The surface this binder covers is the edge of a β-sheet and the largely hydrophobic face beside it, bordered by helices. It belongs to a DUF1997 domain-containing protein from an Anaerolineales bacterium. The 65-residue minibinder lays one strand along the sheet edge and rests two helices on the neighbouring face. Nothing here is measured: every structure and every effect on binding is a computational prediction.

Target sequence: MDMGRIVQFLPHISMVSANGSHFYRLAYETVELGAYHIRILCDVEAVHDASYELLRFQPVELSPDVPAKAGFNSAVTRGFYRSESYFVSEGEQTRIEYSLQLHADLPTPIALKVVPGSVLNKIAQNITNWRIKEIAGGFIEGSIAYFPQWLHENQFRIS

Starting binder: MIKISRDKREKLIVNSSKEPDVLELVFLDLIIAYFLFAESGDEEGAKKVKELIERFQEEFKRLRN

Folding the sequences together gives this model.
Amino acid sequence: MDMGRIVQFLPHISMVSANGSHFYRLAYETVELGAYHIRILCDVEAVHDASYELLRFQPVELSPDVPAKAGFNSAVTRGFYRSESYFVSEGEQTRIEYSLQLHADLPTPIALKVVPGSVLNKIAQNITNWRIKEIAGGFIEGSIAYFPQWLHENQFRIS
Amino acid sequence: MIKISRDKREKLIVNSSKEPDVLELVFLDLIIAYFLFAESGDEEGAKKVKELIERFQEEFKRLRN
């Protein structure tokens, strides 16, 4: 299967490694404010029940460790990602019970150290909220028009 | 140190949700799961998550129309 098509719908996120059954290291990568290269690595375990009515991502510790590090206009750190979706069919309706907890502590790039930390935190939080909407919203819009046909007609093979 | 966090808990009914951002987060989780299962060669998991994505896309389309 052509990975280029999947990546069209999932910007900024890549799989660094897969360890064992459903253990993954994910990378979130972006360039912010036109100049700052941010990389956040999340190690997660994907958990589901037999019917896939429950889907959970929970944090785990994978190797190698990734110490937080800042360059002049860059930062890399580990992030925390925990989510849970529980899907319940109720006749004509579907109920979803959802939770999300995410956080990351980014070391401040050297070029930004003159900016007060409270200001940087506000800017970073707004950027993060906007990027979540960009990833999810862009994927939903593309998926409505394109993704179901692609999923239905294609088998996923990774060589 | 720059601190980023988000914490969300929600119950929603797809056809009556007033929080489209939460539905987007649910789709994000499903898409990430699909991506990881496909990339790691878990064809059964990928197929099951694909079915979930397709099911909710159809219900989502009905709600918008």

Mutations are always in the binder, and each mutant is compared with the parent, the best design up to that point.

## Mutant 1: F56Y

F56Y scores below the parent and is dropped. In the binder's second helix, F56 lies against target F87 and T94. Tyrosine keeps these contacts and adds a hydrogen bond to T94, but elsewhere the salt bridge from binder D21 to target K133 disappears. The hydroxyl may not repay the cost of taking it out of water.

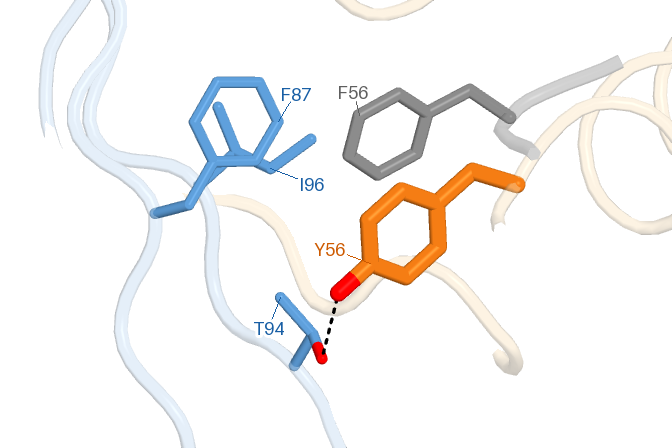
F56Y beside target F87, T94 and I96, with the old side chain gray, the new one orange and target residues blue. Throughout, dashed lines are the polar contacts of just the one model drawn; the discussion ignores those that don't recur across predictions.

## Mutant 2: I13L

With I13L, predicted binding is improved, and this mutant becomes the parent. At the end of the binder strand, isoleucine touches target Q93, whereas leucine meets R95. Leucine branches farther from the backbone, which may suit the aliphatic stem of that arginine.

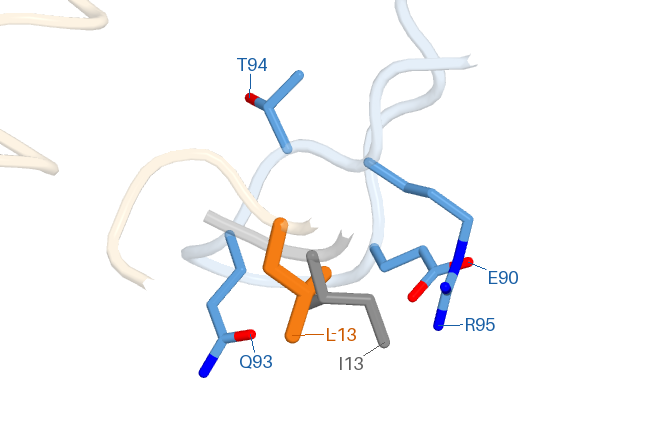
I13L with target E90, Q93, T94 and R95.

## Mutant 3: S5G

S5G is predicted to be very harmful, so serine stays. This strand position keeps its backbone hydrogen bond to target Q125 but no longer touches H103. Glycine's flexibility probably matters too, since it makes a strand harder to hold in an extended shape.

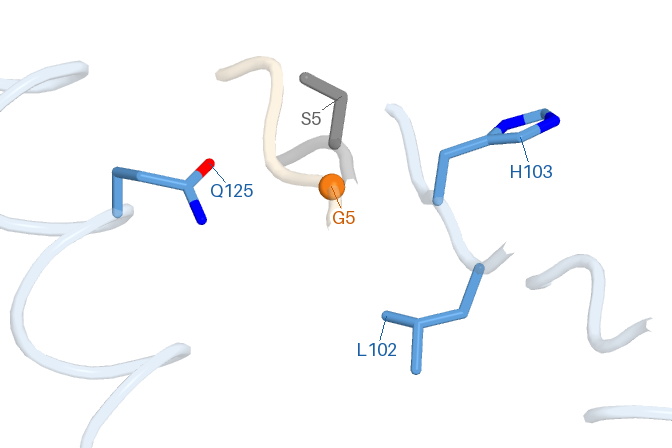
S5G near target L102, H103 and Q125.

## Mutant 4: L28P

L28P scores far below the parent and is discarded. L28, in the binder's first helix, leans on target I135; with proline, no reliable complex is predicted. Proline lacks the amide hydrogen needed for helical hydrogen bonding, so it likely distorts a helix central to the interface.

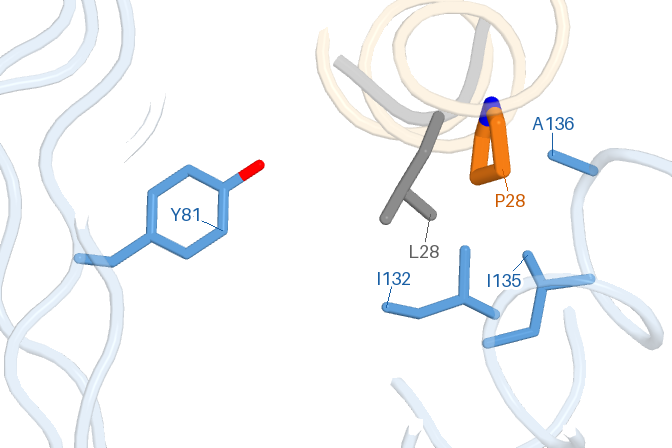
L28P, laid onto the parent's pose, with target Y81, I132, I135 and A136.

## Mutant 5: K3S/R6V/R55F

For K3S/R6V/R55F, predicted affinity decreases sharply, and the parent stands. On the strand, serine replaces the salt bridge from K3 to target D105 with a hydrogen bond, while V6 still pairs with target L102 and touches I132. In the second helix, R55 only grazes the target and F55 finds no lasting partner. The lost charge pair is a plausible cost, but the three effects cannot be separated.

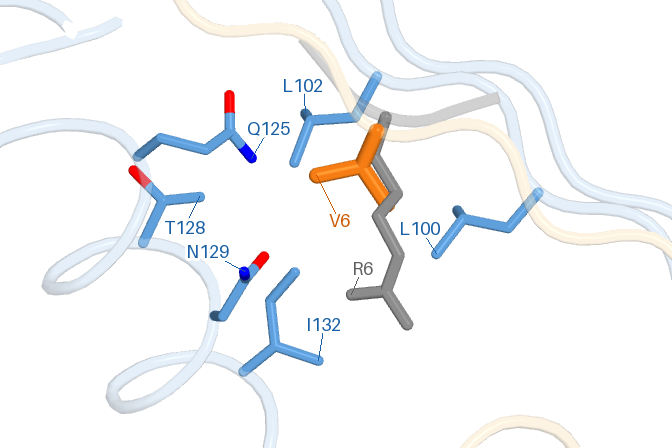
R6V among target L100, L102, T128 and I132.

## Mutant 6: L52V

L52V is predicted to weaken binding greatly and is set aside. From the second helix, L52 reaches target F87, but the mutant cannot be placed on the target with confidence. Valine is shorter and less comfortable in helices, so both packing and the binder's own fold may suffer.

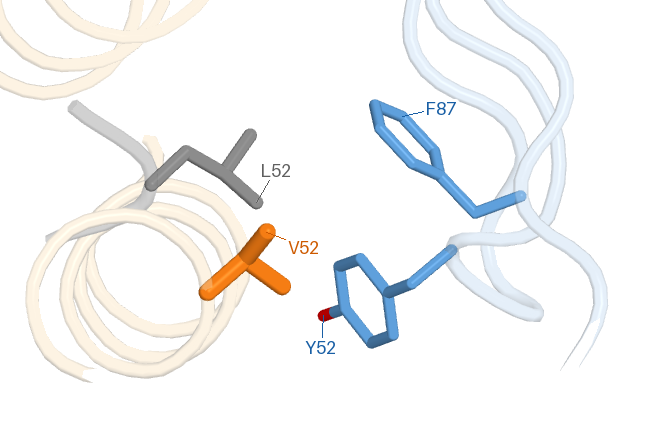
L52V with target Y52 and F87.

## Mutant 7: E24D

E24D scores well below the parent, which is retained. E24, in the first helix, lies over target G137; aspartate instead touches A136 and I140. Binder I4 and L12 also lose their packing against target A124 and I96. Pulling the charge closer to the backbone may unsettle the helix, though the contacts give no clear cause.

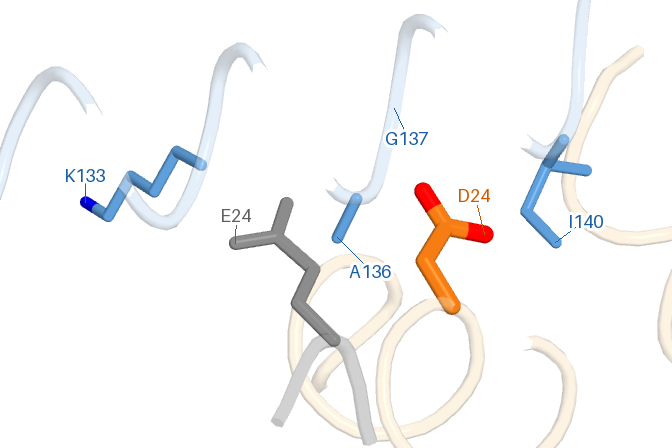
E24D beside target K133, A136, G137 and I140.

## Mutant 8: I2V/I32M/Q57L

Predicted binding is greatly reduced by I2V/I32M/Q57L, and none of these mutations is kept. In the parent, strand residue I2 contacts target L106 and L120, I32 in the first helix contacts target I13 and F57, and Q57 in the second touches target M1. The mutant yields no dependable binding arrangement, so the responsible mutation is unknown.

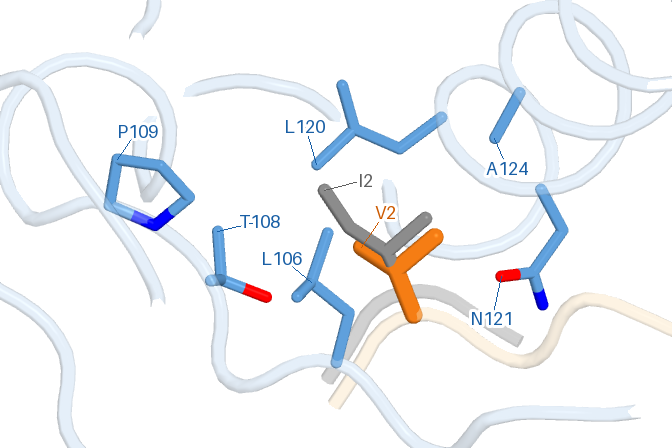
I2V near target L106, T108, L120 and A124.

## Mutant 9: L12F/L28I/K48R

L12F/L28I/K48R scores above the parent and replaces it. F12 preserves the strand's pairing and packing with target I96. Position 28 shifts from target I135 to A136 and F139, while R48, in the second helix, touches target Y52 as lysine does. Binder F27 and I31 also gain contacts with target F147 and W150, respectively. Better hydrophobic packing is a reasonable explanation, but this comparison cannot credit any one mutation.

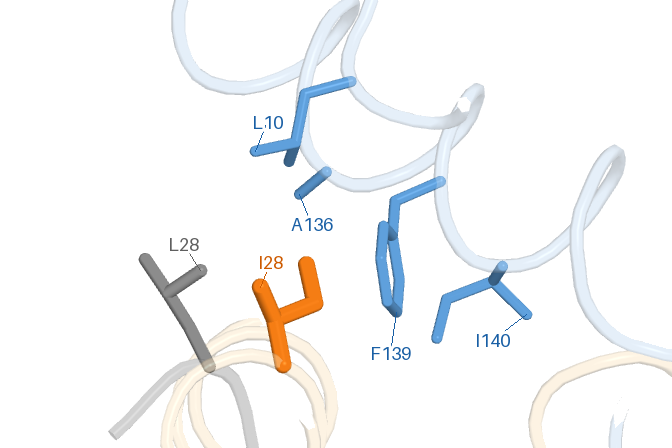
L28I, with the old binder laid onto the new pose, beside target L10, A136, F139 and I140.

## Mutant 10: R6Y

R6Y is predicted to strengthen binding and is carried forward. Arginine at this strand position pairs with the backbone of target L102 and lies against L102 and I132. Tyrosine does the same and also reaches L100. An aromatic ring plausibly suits this hydrophobic cluster better than a charged chain, and covers more of it than the valine in mutant 5.

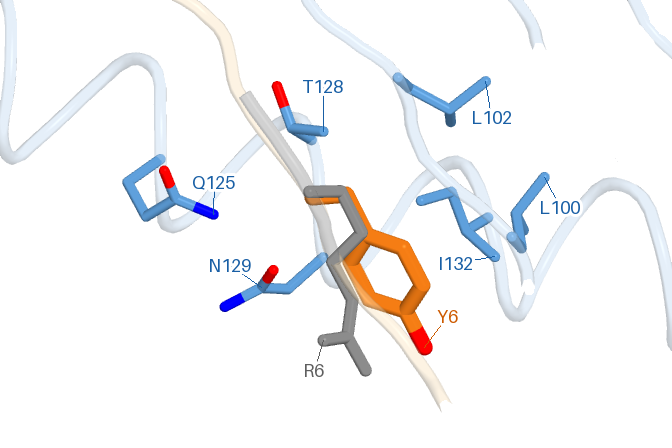
R6Y among target L100, L102, T128 and I132.

## Mutant 11: I2W/F37S/E39I

I2W/F37S/E39I falls far below the parent in score and is rejected. W2 spreads over more of the target than isoleucine, including L112, A124 and I127. In the first helix, however, S37 trades phenylalanine's packing on target H22, A46, V47, H48 and L55 for a hydrogen bond to H48. I39 removes a like-charge encounter with target D2 but gives up a hydrogen bond to the backbone of target M3. Losing the ring at 37 is a likely cost, though it is not tested alone.

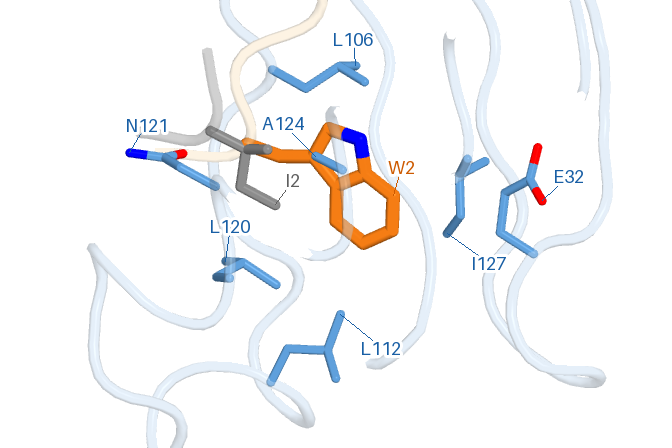
I2W with target E32, L106, L112, L120, A124 and I127.

## Mutant 12: F27Y

With F27Y, predicted affinity decreases steeply, so phenylalanine remains. F27 projects from the first helix against target F139, I140 and F147. Tyrosine keeps F139 and I140 but loses F147, suggesting that this nonpolar site accommodates a hydroxyl poorly.

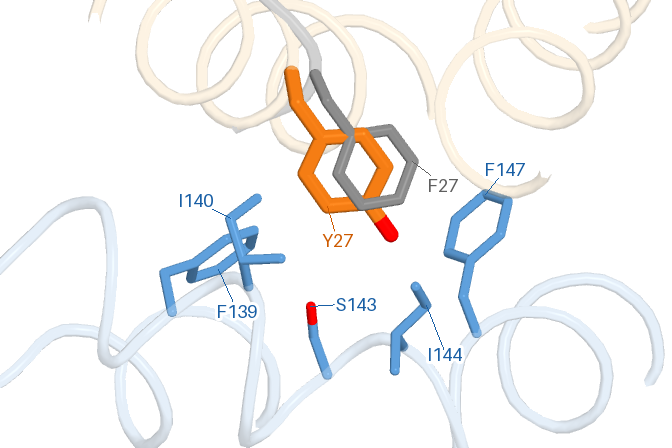
F27Y against target F139, I140, I144 and F147.

## Mutant 13: F12L

F12L is predicted to be strongly harmful and is not adopted. Both residues pair with and lie against target I96, so the local contacts do not explain the gap. Farther away, binder F27 loses target F147, and binder D29 loses its hydrogen bond to target Y81. This reversal isolates one mutation from mutant 9 and supports F12 in the present parent, perhaps because its ring helps seat the helices.

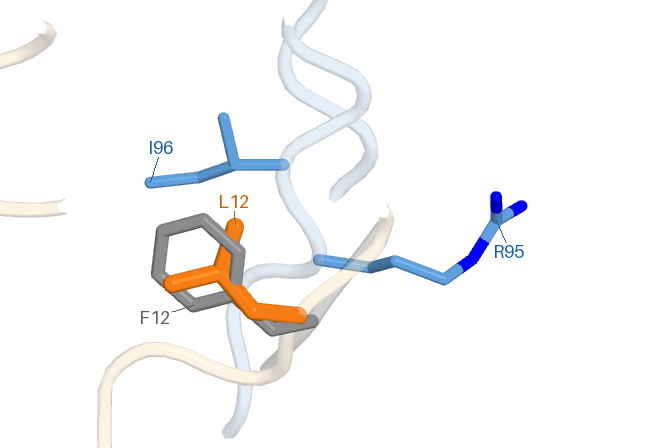
F12L beside target R95 and I96.

## Mutant 14: L30M

Under L30M, predicted binding is reduced, and the parent is unchanged. L30, in the first helix, touches target F87, and methionine extends to L55 as well. Meanwhile, binder F27 and I32 lose target F147 and M3, respectively. The longer, more flexible chain may gain locally while displacing its neighbours.

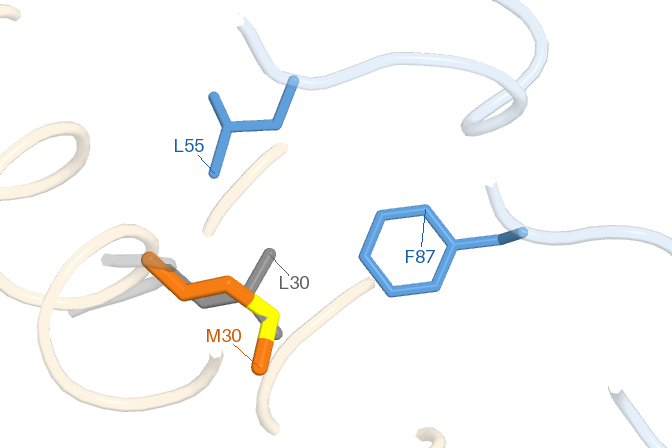
L30M with target L55 and F87.

## Mutant 15: K8G/F12E/L23Y

K8G/F12E/L23Y is predicted to weaken binding severely and goes no further. In the parent, strand residues K8 and F12 pair with target L100 and I96, while L23 in the first helix just brushes I96. The mutant's placement is uncertain. Glycine in the strand and a charge beside hydrophobic I96 could each contribute, and a role for Y23 cannot be excluded.

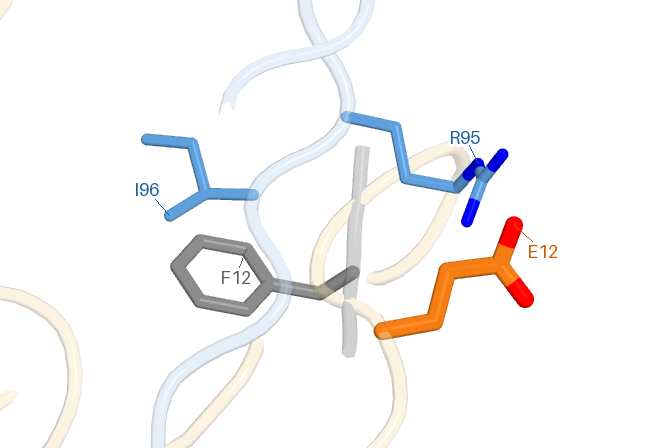
F12E near target R95 and I96.

## Mutant 16: I4F

I4F is predicted to be harmless, scoring about level with the parent, which is kept. The strand still pairs with target A104 and touches L106, while the side chain exchanges target T128 for A124. This site appears to accept a larger hydrophobic residue without rewarding it.

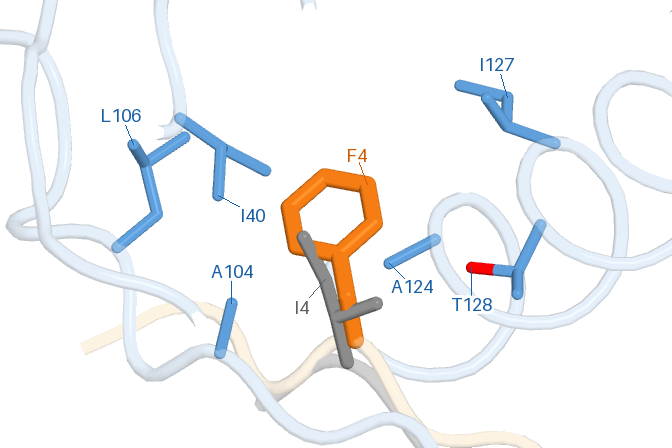
I4F among target A104, L106, A124 and T128.

## Mutant 17: D29N

D29N scores far below the parent and is not retained. From the first helix, D29 lies against target F57 and hydrogen-bonds to the hydroxyls of Y81 and S83. Asparagine gives no trustworthy model of the complex. Although similar in size, it loses the charge and turns an acceptor into a donor, which probably mismatches those hydroxyls.

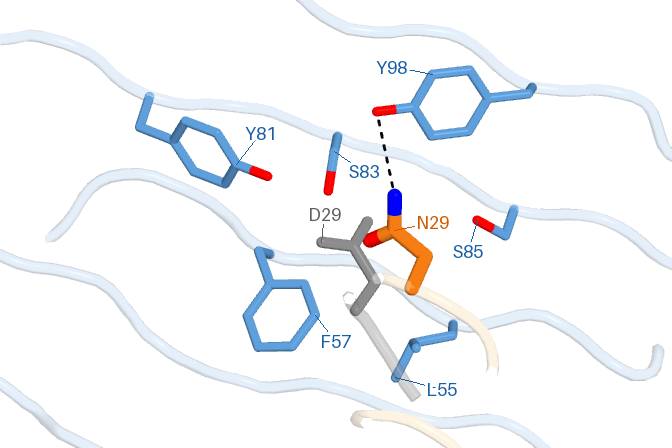
D29N with target F57, Y81, S83 and Y98.

## What the target wants

The best design overall is mutant 10, which carries R6Y/L12F/I13L/L28I/K48R relative to the start. It scores far above the starting binder, and its interface is predicted with confidence.

Final binder: MIKISYDKREKFLVNSSKEPDVLELVFIDLIIAYFLFAESGDEEGAKRVKELIERFQEEFKRLRN

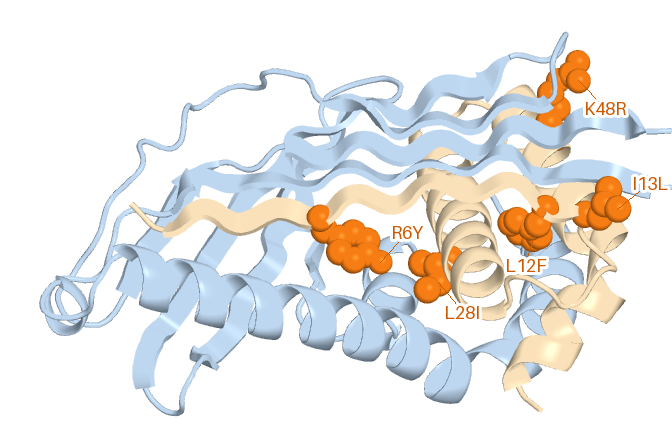
The final complex, with the target pale blue, the binder pale orange and side chains that differ from the start as orange spheres.

The predictions favor a binder strand that pairs along the target's sheet edge from T94 to L106. On that strand, they prefer tyrosine at 6 against target L100, L102 and I132, phenylalanine at 12 over target I96, and leucine at 13 beside target R95. Binder position 4 accepts isoleucine or phenylalanine.

In the helices, they favor hydrophobic side chains of closely matched shape: binder F27 against target F139, I140 and F147, and binder L30, L52 and F56 around target F87. Among this packing, binder position 29 appears to need aspartate for target Y81 and S83, and position 24 does better with glutamate than aspartate. Binder I2, K3, I28 and F37 also contribute to the modelled interface, though their individual value is less certain.

The predictions argue against glycine in the strand, proline in the first helix, hydroxyls on the rings at 27 and 56, and shortening L52. An extra contact is a poor guide on its own, because it can come at the expense of the fit elsewhere.